# Fitting a minibinder to a minor tail protein

The target is a minor tail protein from a bacterial source, or possibly one domain of it.

Target sequence: MPKMTNAFREAVAVAATGQGSWISLHTADPTTVGNNEVTGGSPAYARKQTTWTAGSSDGTVVGTEVEFDVPAGTFTHISCWTAVTGGTFQWSQSISGTTFPGQGKLRITPMFSVPQGV

Its site is a helical face rich in small side chains, bordered by strands and loops. A 93-residue minibinder meets it with helices 3 and 4.

Starting binder: LHKIFSYMAELMKLKPSDRKRIIRVLRKLAREMRKENPDNFPVQILAGFVEKYARNIKKAKDENDLKQLVKNLKRFIKALKPFMKEVEEAANQ

All structures and binding outcomes here come from computation, not from experiment. Each mutant is built on the best design so far and compared with it.

## The helical face and its rim

True or false: Phe49Leu weakens predicted binding? True, it becomes weaker. Both side chains rest on the target's Ala15, which the binder's Tyr53 now also reaches. Alanine barely protrudes, so a broad ring may cover it better than leucine does.

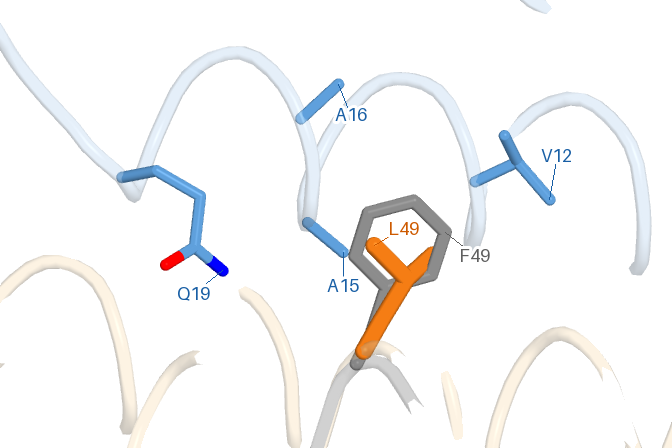
Phe49Leu beside target Val12, Ala15, Ala16 and Gln19, with the old side chain gray, the new one orange and target residues blue. Dashes in these pictures mark polar contacts in a single prediction; some don't hold up in repeat predictions, and the text doesn't count them.

Is Arg75Met tolerated without loss of predicted affinity? Yes, and affinity even improves. Methionine keeps arginine's contacts with the target's Val14 and Trp52 and adds Thr53 and Ala54. A flexible, uncharged chain probably suits this largely nonpolar patch better. The mutation is carried forward.

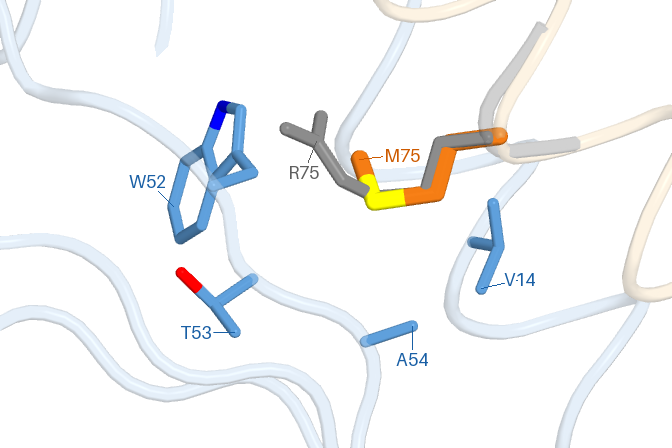
Arg75Met with target Val14, Trp52, Thr53 and Ala54.

Would the Tyr53Val/Asn56Lys mutant be expected to bind less well than the best design so far? Yes, far less well, and the model cannot place it reliably. Tyrosine covered the target's Gly18 and Gln19, while asparagine hydrogen-bonded to Gln19. Valine may be too short, or lysine a poor partner, but their effects cannot be separated.

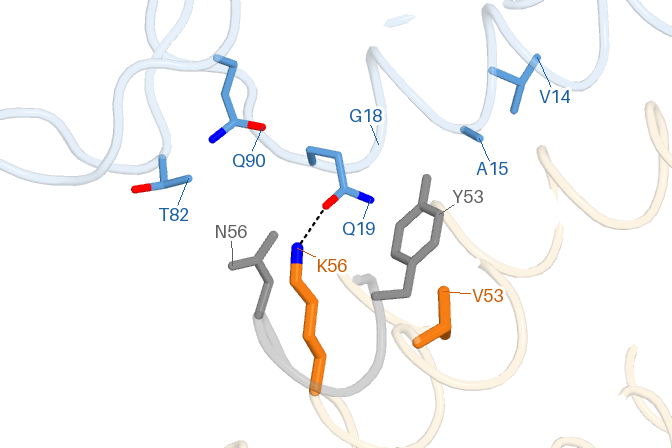
Tyr53Val/Asn56Lys near target Ala15, Gly18, Gln19 and Gln90.

What's the verdict on Ala79Ser? Neutral, with predicted binding essentially unchanged. Serine sits against the target's Ala11 and Val14 just as alanine did, so there seems to be room for a hydroxyl. Alanine stays for now.

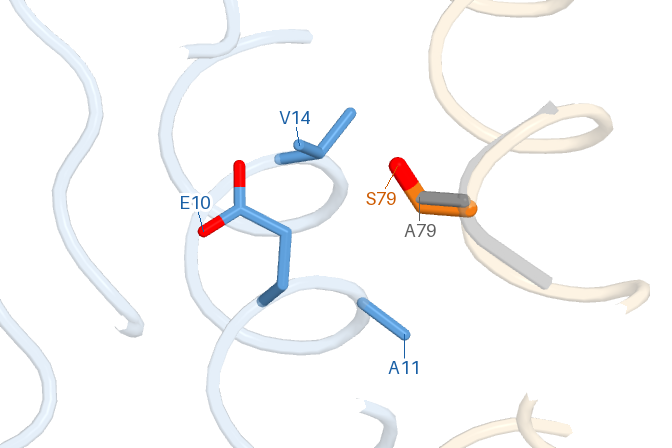
Ala79Ser with target Glu10, Ala11 and Val14.

True or false: Phe49Tyr/Asn56Leu makes for a weaker binder in the model? True. Residue 49 keeps the target's Ala15 but trades Ala16 for Gln19, and leucine touches Gln19 without asparagine's hydrogen bond. The binder's Tyr53 gains a bond to the target's Ala15 backbone, but its Leu69 and Phe76 lose contact with target Gln19 and Val14, respectively. Either mutation could be responsible.

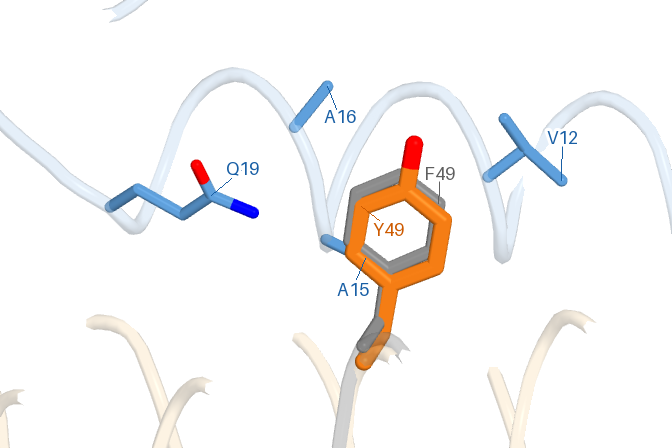
Phe49Tyr with target Val12, Ala15, Ala16 and Gln19.

## Around the target's Thr5, Gln19 and Phe8

Can the binder take Glu86Asn without losing computed affinity? No, affinity is lost. Glutamate lies against the target's Thr5 and hydrogen-bonds to it, whereas the shorter asparagine only grazes Ala7. Reach appears to matter, and a new bond from the binder's Lys52 to the target's Gln90 does not make up the loss.

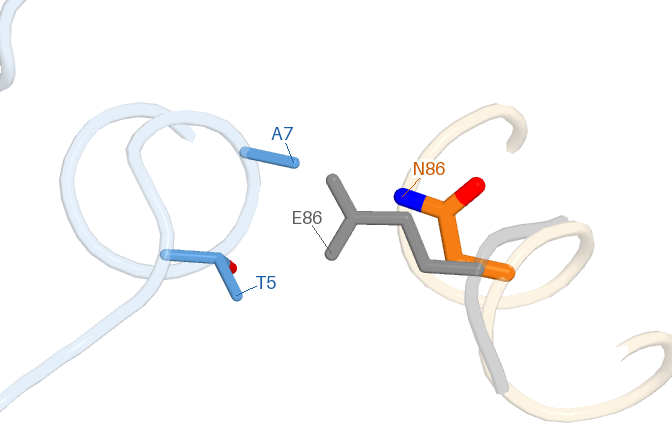
Glu86Asn with target Thr5 and Ala7.

Would the Lys52Pro mutant be predicted to bind less well? Yes, less well. Lysine leans on the target's Gln19, which proline hardly reaches. Contacts shift elsewhere too: a few form, but the binder's Asp65 loses its hydrogen bond to target Trp22, and its Leu69 leaves Gln19. Proline lacks the backbone NH that a helix uses, so it may distort helix 3.

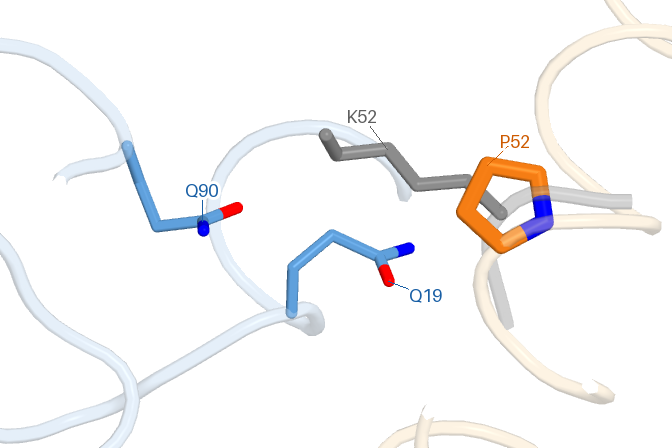
Lys52Pro with target Gln19 and Gln90.

And what's the verdict on Lys52Gln? Neutral: modelled binding stays about the same. Glutamine preserves the contact with the target's Gln19 and adds a hydrogen bond to Gln90. A long, helix-friendly side chain seems sufficient here, charged or not. Lysine is retained.

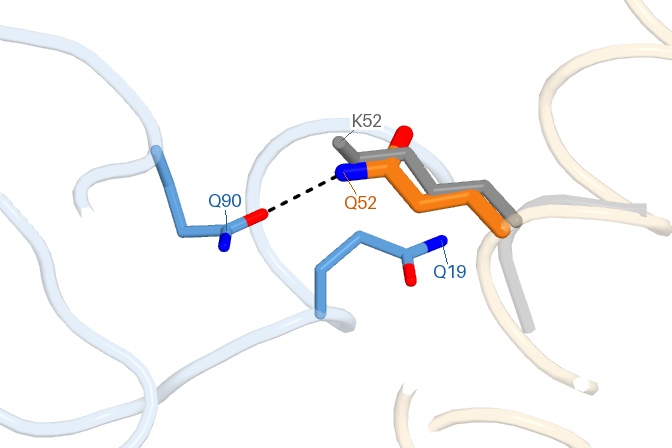
Lys52Gln with target Gln19 and Gln90.

True or false: Pro42Ile lowers predicted affinity? True, and by a large margin, leaving no dependable model of the complex. Proline nestles against the target's Phe8. Branched isoleucine might crowd that ring or reshape this part of helix 3, though there are no trustworthy new contacts to check.

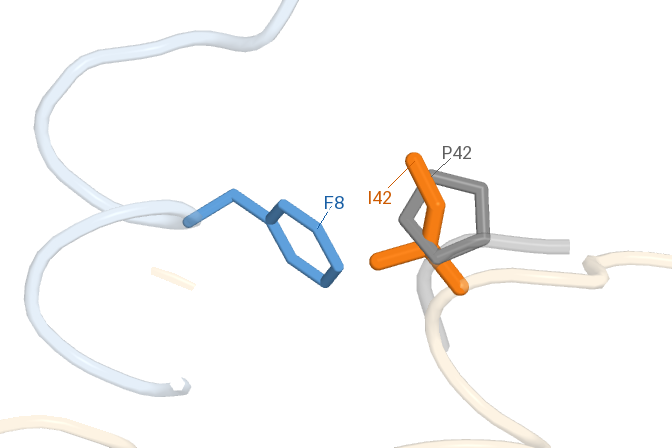
Pro42Ile with target Phe8.

## The binder's loops and the patch at target Gly18

Is Asn37Phe/Lys61Glu tolerated, going by the predictions? Yes, and affinity improves. Both positions lie in binder loops and make no lasting contact with the target, before or after. The binder's Phe76 even loses touch with the target's Val14, so the contacts do not explain the gain. Both mutations are carried forward.

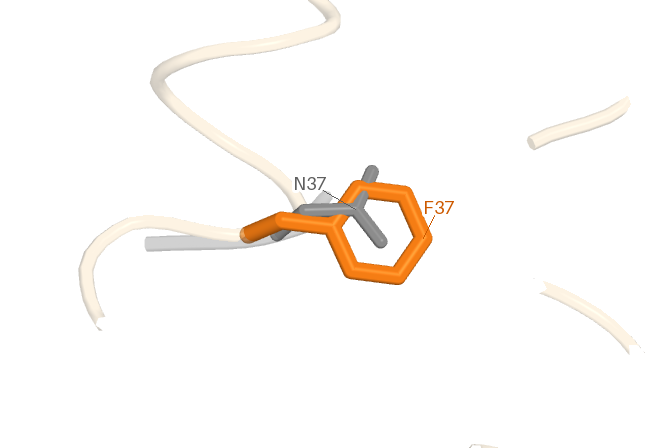
Asn37Phe, with no target residue near enough to be drawn.

Would the Lys52Asn/Asn56Arg mutant be expected to bind less well than the best design so far? Yes, much less well, with no convincing bound arrangement. In the current design, Lys52 lies along the target's Gln19 and bonds to Gln90, while Asn56 bonds to Gln19. Shortening one side chain and lengthening the other may upset this polar network, although neither can be singled out.

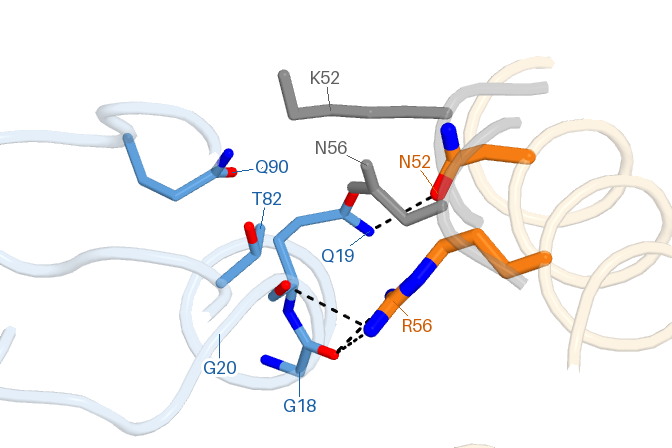
Lys52Asn/Asn56Arg near target Gly18, Gln19 and Gln90.

What's the verdict on Tyr53Phe/Ala79Ser? Favourable: predicted binding improves, and both mutations are kept. Phenylalanine covers the target's Ala15, Gly18 and Gln19 as tyrosine did, while serine keeps Ala11 but lets go of Val14. Ala79Ser alone was neutral in an earlier design, which points tentatively to Tyr53Phe. The ring may do the useful packing, with the hydroxyl an unneeded polar group.

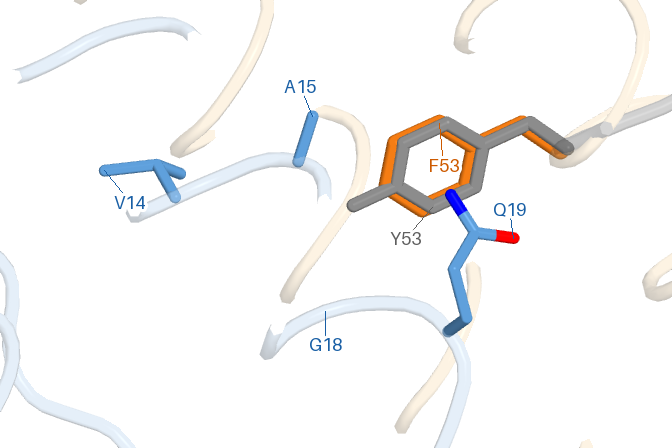
Tyr53Phe with target Val14, Ala15, Gly18 and Gln19.

## Along the target helix from Ala7

True or false: Pro82Leu weakens computed binding? False; it barely shifts. Leucine, like proline, only brushes the target's Ala7, so the added bulk seems to find nothing to fill. Proline stays.

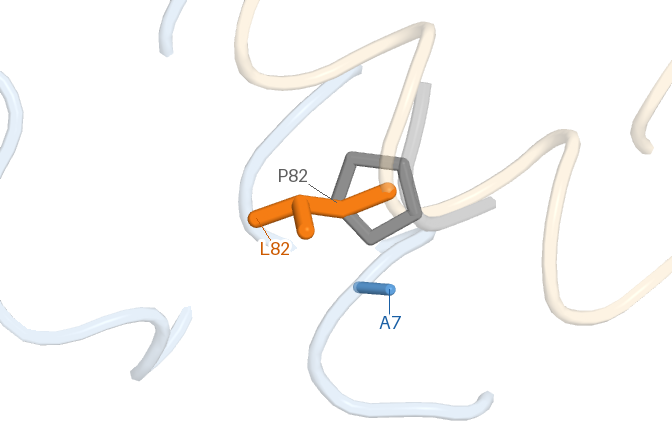
Pro82Leu with target Ala7.

Does predicted affinity hold up under Phe49Met/Glu86Phe? No, it falls. Methionine keeps the target's Ala15 but swaps Ala16 for Val12, which the binder's Leu46 stops touching. Phenylalanine at 86 scarcely meets the target's Thr5 and cannot hydrogen-bond to it. Other substitutions at each position were unfavourable alone, so both may contribute.

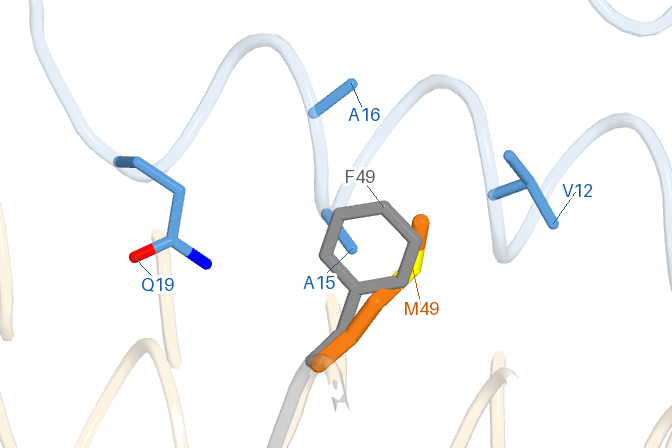
Phe49Met with target Val12, Ala15, Ala16 and Gln19.

Would the Pro82Ala mutant bind less well in the model? No, about as well. Alanine also just skims the target's Ala7. With both leucine and alanine accepted, this position looks peripheral, and proline again remains.

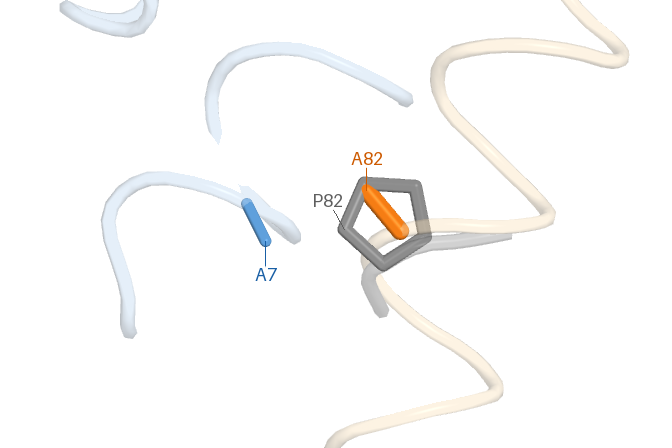
Pro82Ala with target Ala7.

What's the verdict on Gln68Ala/Phe83Leu? Neutral, as predicted binding hardly changes. Residue 68 only skirts the target around Ser21 and Gln49 in either form, and leucine takes over phenylalanine's contacts with Ala7 and Phe8. The binder's Phe49 gains target Val12, its Leu46 loses Ala11 and Val12, and its Glu86 no longer hydrogen-bonds to Thr5. That bond therefore seems dispensable, at least here. Neither mutation is kept.

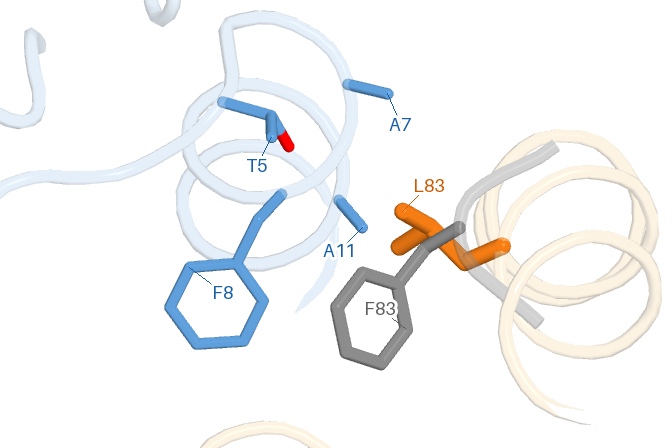
Phe83Leu with target Thr5, Ala7, Phe8 and Ala11.

## The whole interface

The best design overall carries Asn37Phe/Tyr53Phe/Lys61Glu/Arg75Met/Ala79Ser. It is predicted to bind far better than the starting design, with a confidently modelled interface.

Final binder: LHKIFSYMAELMKLKPSDRKRIIRVLRKLAREMRKEFPDNFPVQILAGFVEKFARNIKKAEDENDLKQLVKNLKMFIKSLKPFMKEVEEAANQ

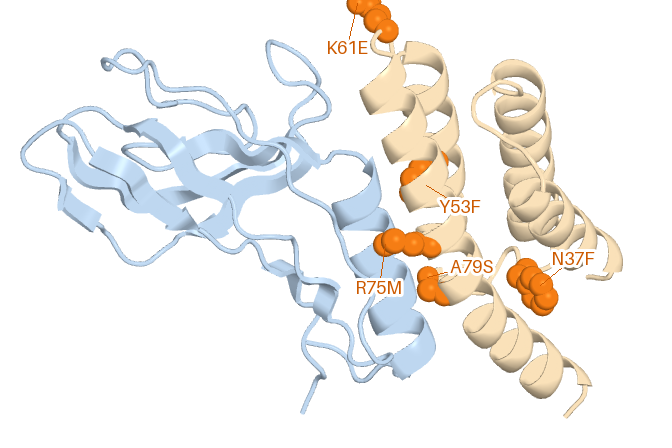
The final complex, with the target pale blue, the binder pale orange and side chains that differ from the start shown as orange spheres.

The predictions favor broad nonpolar side chains over the target's small helical residues. The binder's Phe49 and Phe53 cover the stretch from target Ala15 to Gln19, with its Leu46 and Phe76 alongside on Ala11. Binder Met75 suits the target's Val14 and Trp52 better than arginine does. Around the target's Phe8, the models favor keeping the binder's Pro42, joined by Ile45 and a hydrophobic residue at 83.

At the rim, they favor polar side chains of suitable reach: lysine or glutamine at binder position 52 and asparagine at 56 for the target's Gln19, and glutamate at 86 for its Thr5. The binder's Asp65 and Asn72 also hydrogen-bond to target Trp22 and the Gly18 backbone, though neither was varied. Binder position 79 accepts alanine or serine, and 82 is permissive.

The predictions argue against isoleucine at binder position 42, leucine at 49, proline at 52 and asparagine at 86. They also suggest leaving Asn56 alone, since every mutant that replaced it fared worse, although each carried a second mutation.